The starting design is a minibinder of 82 residues, set against a purine nucleoside phosphorylase from unclassified Bdellovibrionales, whose sequence here may be a single domain. Every structure and outcome below is a computed prediction, and none comes from an experiment.

Target sequence: MKTIQSQLLLQVPGIRHGFGTLEEPIPAGLQGAWGAKASLRQVHGAGIIELNYPGQNAESADGFFTRQVEIPTAIMTADCVPVLLARKDGKAVAAVHAGWRGTRARILRNLWDKLAAQHESPADWIAAVGPAIGSCCYNVSKELAEDFSREFKFYDHQFFLPRPLYLDLPQLNALELKSIGISQVEVLPLCTYCSQDSGGPLFNSYRRNPTEAGRQYSGLMRAQ

Starting design: GVKELLRRLMSPILEDDVVEWERKGTASEEDLPSNAREFIERTPADELRALAAYLEANSSNPLHGPAFRAAARAIRRRLARS

Predicted structure:
């Protein structure tokens, strides 16, 4: 399967976006400008960096935003949750890598605190939660499930732990986006561990191949 | 085989934790989640010997080294009891 796209993000003028796959790890719409992508070192934390110029060193961050044109704002995953965000008018974009540690540390709240400090309103933004390991496959330890139950007790438990010890990290990040006030949130119903077609798995998955897994990139860019 | 055993061990050992332990340069047996420790306790000794040998042979892996060493130590301790 080639690059996957959000129907919601396709409505935003002047941007290109995509979620990469095993077959096409770099989203098609970002390939032409890929040389301008920031240098990445994701640490599964909650750090956010604004991208201001091509090829920027973005070490030790898991989320990025920009108002610049022709800078791919992208993250890489193999089971962790990719979140792509755009202003409805296409004049700002953001991308977040949310593993369980970044989700626990409220990385989407951190992103929004930075955007709010720049006078952005969540009502002007939309988001897509892309392919990740789903609750169908994301078995976690009892201690992790109990910790998430305590940390996120202001949400209904069944939304992020729909069955014992199976964490719905995509849905939890969608709840975080909605609680921030993002006006529309799409969740793509694809699991990086188990989604397949006739040619096999659609995505690289860390849990499926812990020492040999590739990655895929997800991201977006203002194009002009 | 050993690849299947590795997958079953690593299923509870999450990528976020492996990355954190790589950053720290070390992991202890106490860092292993309880369901990984339970897998080690319940797995037959012959399979654990094969798995421990694999983990030790690959213990200098840049990303996974700390996790592999912690798991191998836990396996060897369990084998010493059986």
């Amino acid at each position: 399967m080639k690059t996957i796209q959000s129907q919601l993000l396709l409505q935003v003028p002047g941007i290109r976006h995509g979620f990469g796959t095993l077959e096409e790890p770099i989203p098609a719409g970002l390939q032409g400008a890929w040389g301008a992508k920031a240098s990445l070192r994701q640490v599964h934390g909650a750090g956010i960096i604004e991208l201001n110029y091509p090829g920027q060193n973005a070490e030790s961050a898991d989320g990025f935003f920009t108002r610049q044109v022709e800078i791919p704002t992208a993250i890489m995953t193999a089971d962790c949750v990719p979140v792509l965000l755009a202003r409805k008018d296409g004049k700002a974009v953001a991308a977040v890598h949310a593993g369980w540690r970044g989700t626990r540390a409220r990385i989407l709240r951190n992103l929004w605190d930075k955007l709010a400090a720049q006078h952005e309103s969540p009502a002007d933004w939309i988001a897509a939660v892309g392919p990740a390991i789903g609750s169908c496959c994301y078995n976690v330890s009892k201690e992790l499930a109990e910790d998430f139950s305590r940390e996120f007790k202001f949400y209904d438990h069944q939304f992020f732990l729909p069955r014992p010890l199976y964490l719905d990290l995509p849905q939890l990040n969608a709840l975080e986006l909605k609680s921030i006030g993002i006006s529309q949130v799409e969740v793509l119903p694809l699991c990086t561990y188990c989604s397949q077609d006739s040619g096999g798995p659609l995505f690289n998955s860390y849990r499926r191949n812990p020492t040999e897994a590739g990655r895929q990139y997800s991201g977006l860019m203002r194009a002009q | 085989g050993v690849k299947e055993l590795l997958r079953r061990l690593m299923s509870p050992i999450l990528e976020d934790d492996v990355v954190e332990w790589e950053r720290k340069g070390t992991a202890s047996e106490e860092d292993l989640p309880s369901n990984a420790r339970e897998f080690i306790e319940r797995t037959p000794a012959d399979e654990l010997r094969a798995l421990a040998a694999y983990l030790e042979a690959n213990s200098s892996n840049p990303l996974h080294g700390p996790a592999f060493r912690a798991a191998a130590r836990a396996i060897r301790r369990r084998l010493a009891r059986s």

The binder's second helix lies against target V43, H44, W100 and R101, with binder E15 and D17 forming salt bridges to target R215 and R101. Its first helix reaches target Y193, R207 and P210, its third meets target S141 and E143, and its fifth rests on target Y206, P210 and T211. Each trial makes one or more swaps in the template, meaning the best design so far.

What does H64F, in the binder's fifth helix, do to the starting design?

Prediction: It scores far above the start and becomes the template. The histidine lay against target Y206 and T211 and hydrogen-bonded to Y206 and the backbone of P210. Phenylalanine gives up those bonds but rests on all three residues, while binder S11 and I13 gain hydrogen bonds to target R207 and Y206. A nonpolar ring probably suits this patch because it can be buried without needing polar partners.

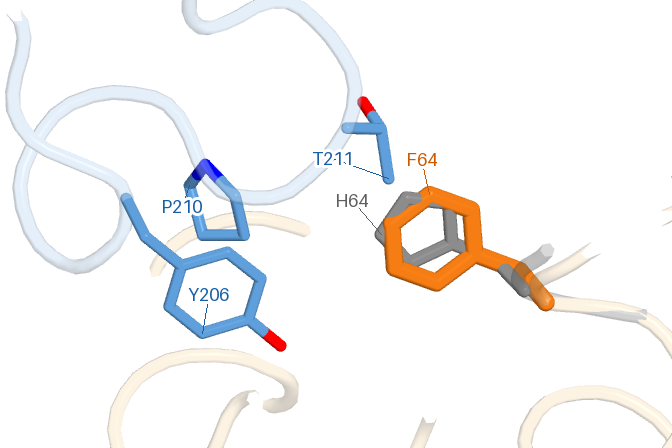
H64F beside target Y206, P210 and T211, with the old side chain gray, the new one orange and the target's residues blue. These views use one predicted model apiece and draw its polar contacts as dashes; the text follows the consensus of the predictions, so the two can differ.

How does a large aromatic fare in the second helix, with D17W?

Prediction: The variant scores far below the template and cannot be placed on the target with confidence. Binder D17 touched target W100 and formed a salt bridge with R101. Tryptophan removes the charge and adds considerable bulk, and either could be the trouble.

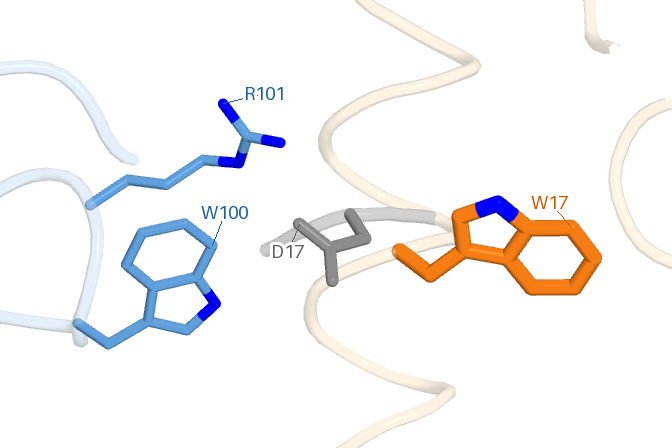
D17W near target W100 and R101, with the variant laid onto the earlier design's pose.

What follows from E15Y/P33I, one swap in the second helix and one in a loop?

Prediction: Together they score far below the template, with no reliable pose. Binder E15 lay against target H44 and Y206 and paired with R215, a salt bridge that tyrosine cannot make. Binder P33 only grazed target S141 and E143. The lost charge is a plausible cause, but this trial cannot separate the swaps.

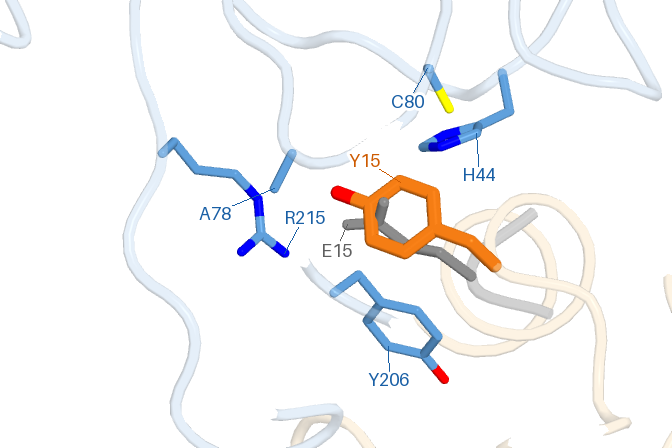
E15Y near target H44, Y206 and R215, with the variant laid onto the earlier design's pose.

And L14P/A71L, in the loop before the second helix and in the fifth helix?

Prediction: This pair scores above the template, and both swaps are carried forward. Binder P14 rests on target W100 as the leucine did, and position 71 has no lasting target contact either way. Binder D17 gains a hydrogen bond to target W100, binder S11 moves a hydrogen bond onto the backbone of target R207, and binder F64 slips off target Y206 and P210. Proline may stiffen the loop, or leucine may steady the fold, but neither can be credited alone.

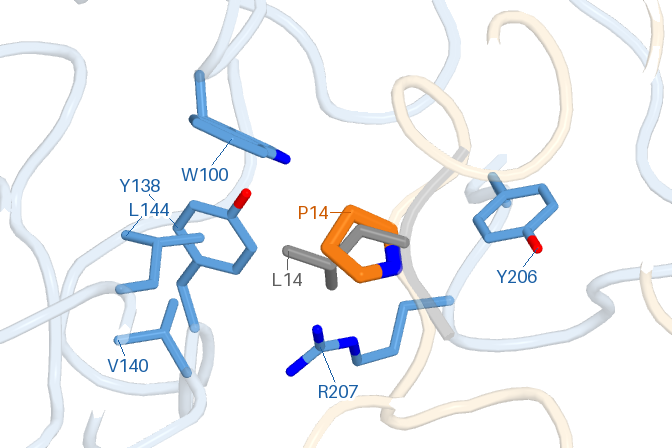
L14P with target W100, Y138, V140, Y206 and R207 nearby.

What happens when one polar side chain replaces another in the third helix, with S34N?

Prediction: It scores below the template. Binder S34 hydrogen-bonded to target E143 through both backbone and side chain. Asparagine holds no consistent contact, and neighboring binder N35 leaves target S141. The short hydroxyl seems to fit a spacing that the longer amide does not.

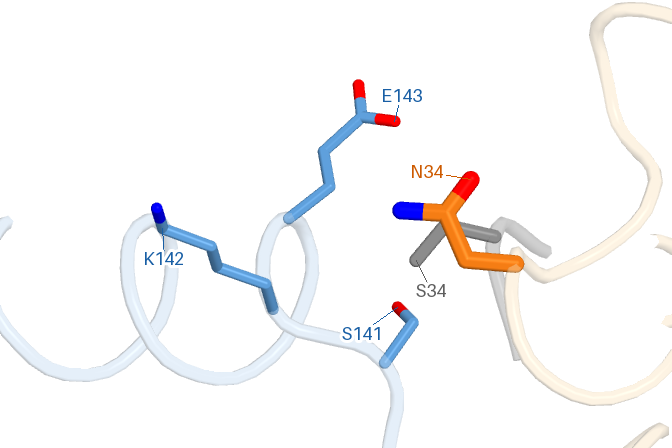
S34N beside target S141, K142 and E143.

Does an added hydroxyl in the fifth helix, F68Y, make a difference?

Prediction: The variant scores about level with the template, which keeps F68. Either ring only brushes target T211, so the hydroxyl appears to have little to gain or disturb.

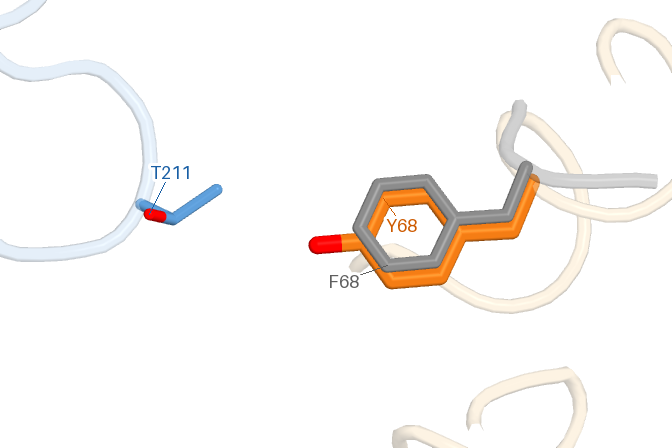
F68Y beside target T211.

What if that swap comes with one in the loop before the third helix, as P33L/F68Y?

Prediction: Now the design scores far below the template. Binder Y68 still brushes target T211, while L33 loses the proline's faint touch on target S141 and E143. Binder V19, E20 and S34 lose contacts with target V43, R101 and E143 respectively. Binder D31 gains a salt bridge to target R101, but binder R23 and K24 come near the like charges of target R41 and R101. Since F68Y alone was neutral, P33L is the likely cause, perhaps because proline holds the loop in shape.

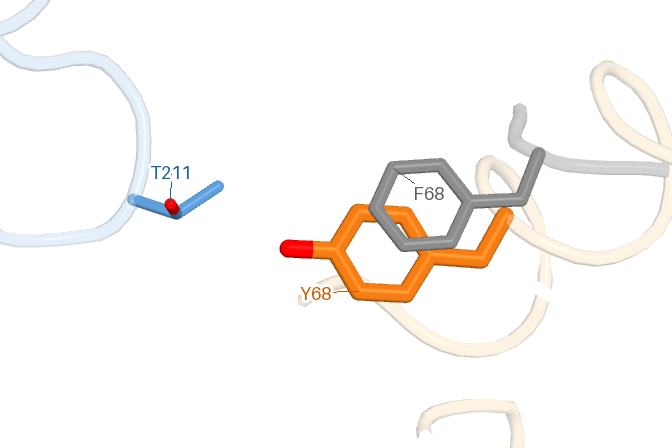
F68Y, from the P33L/F68Y variant, beside target T211.

Where does P12L, in the first helix, leave the design?

Prediction: It scores above the template and takes its place. The proline only skimmed target R207, and leucine makes no sustained target contact. Next door, binder S11 settles against target R207 but loses its hydrogen bond to that residue's backbone. These contacts do not explain the gain, though leucine may simply suit a helix better than proline does.

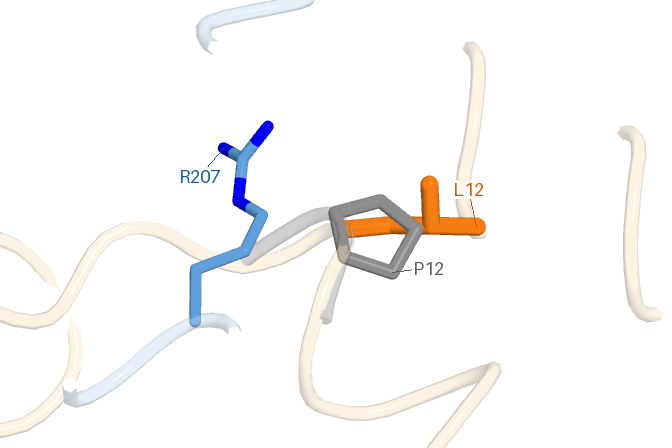
P12L near target R207.

One position earlier, what is the effect of S11P?

Prediction: This swap scores below the template. Like the serine, binder P11 lies against target R207 and hydrogen-bonds to it through the backbone, and it adds a contact with target P210. The contacts therefore give no reason for the drop. Proline may strain this turn of the helix.

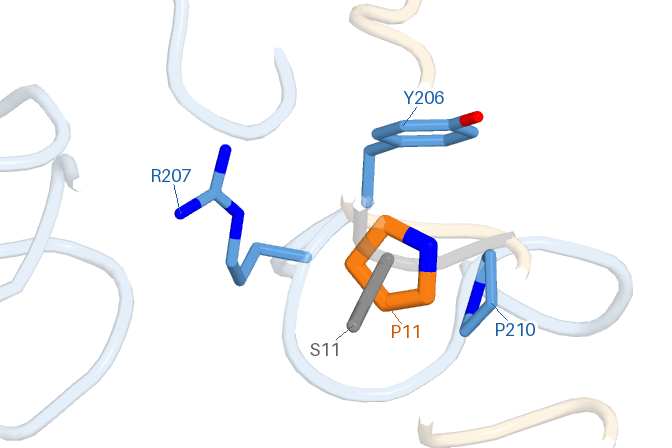
S11P beside target Y206, R207 and P210.

Back in the second helix, how does a small, neutral residue do, with D17S?

Prediction: The result scores far below the template. Binder D17 touched and hydrogen-bonded to target W100 and formed a salt bridge with R101, whereas serine scarcely reaches either. Binder E20 picks up a salt bridge to target R101, evidently without making up the loss. With both a large and a small neutral residue faring badly, the carboxylate itself is probably what position 17 needs.

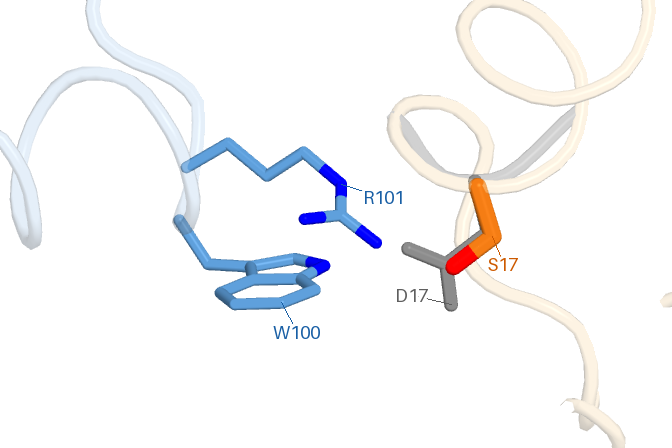
D17S beside target W100 and R101.

What does F64H, restoring the original histidine, do in the current template?

Prediction: It scores below the template, so phenylalanine stays. Both rings now rest on target T211 alone, and histidine does not recover its earlier hydrogen bonds. The contacts do not distinguish the two, but both trials at this position fit a preference for the less polar ring.

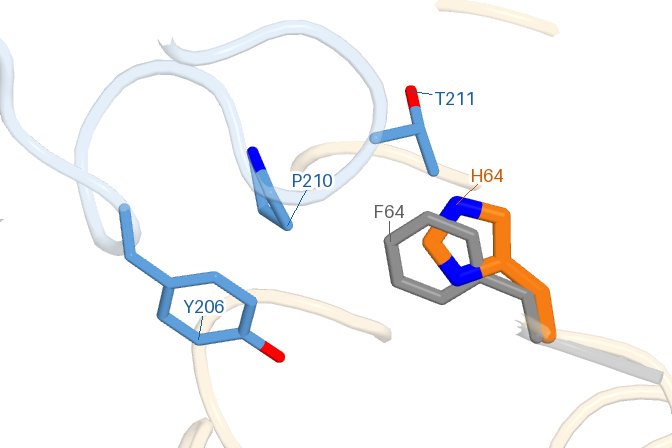
F64H near target Y206, P210 and T211.

How do two modest swaps in the first and second helices, S11A/E15D, come out?

Prediction: They score far below the template and leave the pose uncertain. Binder S11 lay against target R207 with a backbone hydrogen bond, which alanine could in principle keep. Binder E15 lay along target H44 and Y206 to reach R215, and aspartate has the same charge but is one carbon shorter. Reach may matter here, although neither swap is tested alone.

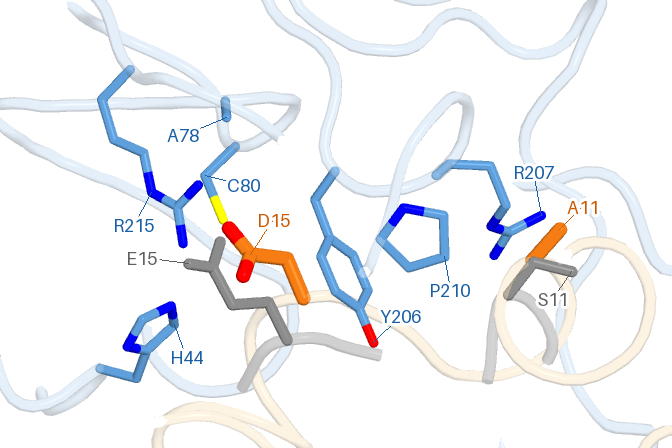
E15D and S11A with target H44, Y206, R207, P210 and R215.

What about D16N, which turns an acid in the second helix into its amide?

Prediction: Asparagine scores far below aspartate. Binder D16 nestled among target H44, G99, W100 and R101, hydrogen-bonding to the backbones of W100 and R101. N16 keeps only the bond to R101 and loses touch with G99. Binder D17 also lets go of target W100, and binder V19 of target V43. A carboxylate accepts hydrogen bonds on both oxygens, which probably suits these consecutive backbone NH groups better than an amide does.

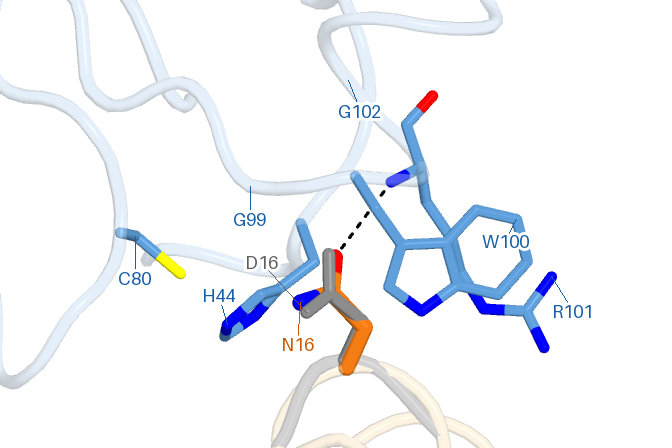
D16N among target H44, G99, W100 and R101.

What comes of placing a charge in the loop before the third helix, with P33E?

Prediction: This design scores far below the template. The proline just grazed target S141, and glutamate finds no stable partner. Binder D31 gains a salt bridge to target R101 and binder S34 leans on target E143, while binder N35 loses target S141. All three variants lacking P33 fare very poorly, which suggests that it matters for loop shape more than for contact.

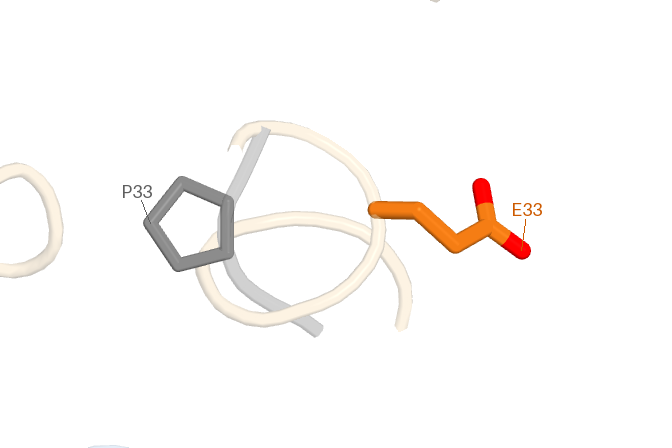
P33E, with the old binder laid onto the new pose and no target residue close enough to be drawn.

How does the second helix take D16E/K24S?

Prediction: The two swaps score far below the template. Binder E16 touches the same target residues as the aspartate and keeps the hydrogen bond to the backbone of W100, but loses the one to R101. As with D16N, binder D17 releases target W100 and binder V19 releases target V43. Position 24 has no regular target contact before or after. The extra length of E16 is the likelier cause, though K24S cannot be excluded.

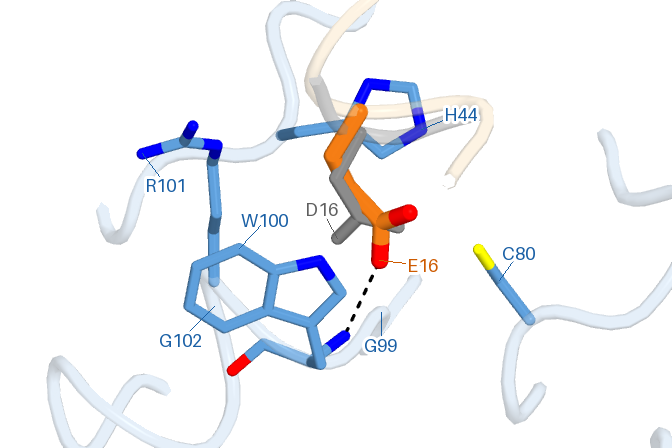
D16E among target H44, G99, W100 and R101.

What does trimming a side chain in the same helix do, with E20A?

Prediction: It scores roughly even with the template, and E20 stays. Alanine rests against target R101 as the glutamate did. With binder D17 supplying the salt bridge, this additional acid appears dispensable.

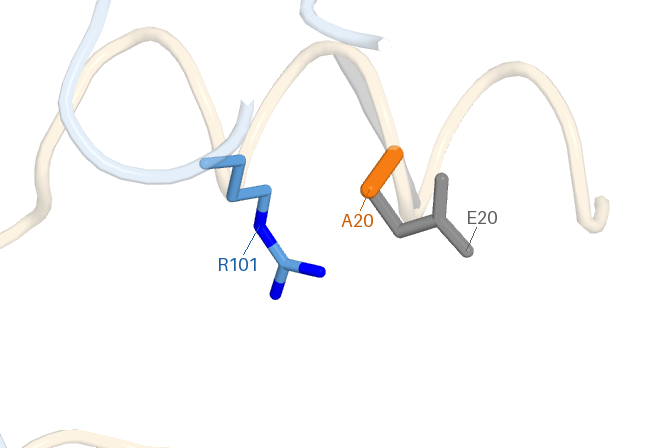
E20A beside target R101.

The best design overall carries P12L/L14P/H64F/A71L. It scores far above the start, and its interface is predicted with confidence.

Final design: GVKELLRRLMSLIPEDDVVEWERKGTASEEDLPSNAREFIERTPADELRALAAYLEANSSNPLFGPAFRALARAIRRRLARS

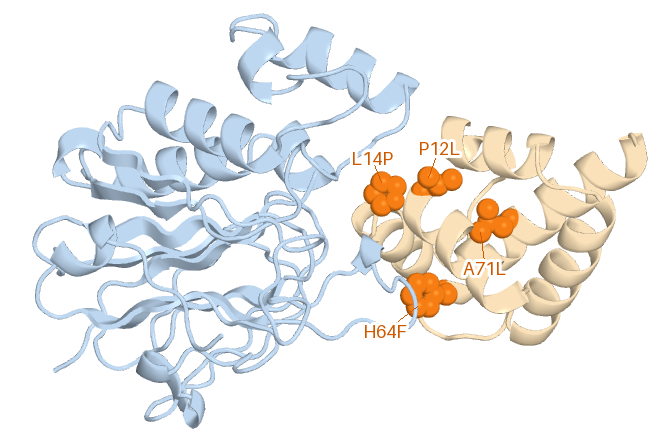
The whole final complex, with the target pale blue, the binder pale orange and the side chains that differ from the start as orange spheres.

Against this target, the predictions favor an interface built on three consecutive acids in the binder's second helix. D16 meets the backbone of target W100 and R101, and D17 pairs with target R101, with neutral replacements costly at both. E15 reaches target R215 and also looks important, though it is only ever swapped in company. Binder V19 adds nonpolar contact with target V43 and H44.

Around that core, the predictions favor a nonpolar ring at binder position 64 by target T211, serine at 34 facing target E143, and serine over proline at 11 beside target R207. Leucine is preferred to proline at binder position 12, and P14 and L71 are supported as a pair. Binder positions 20 and 68 tolerate alanine and tyrosine. The changes to avoid are neutralizing or resizing the three acids and replacing binder P33, which appears to matter even though it hardly meets the target.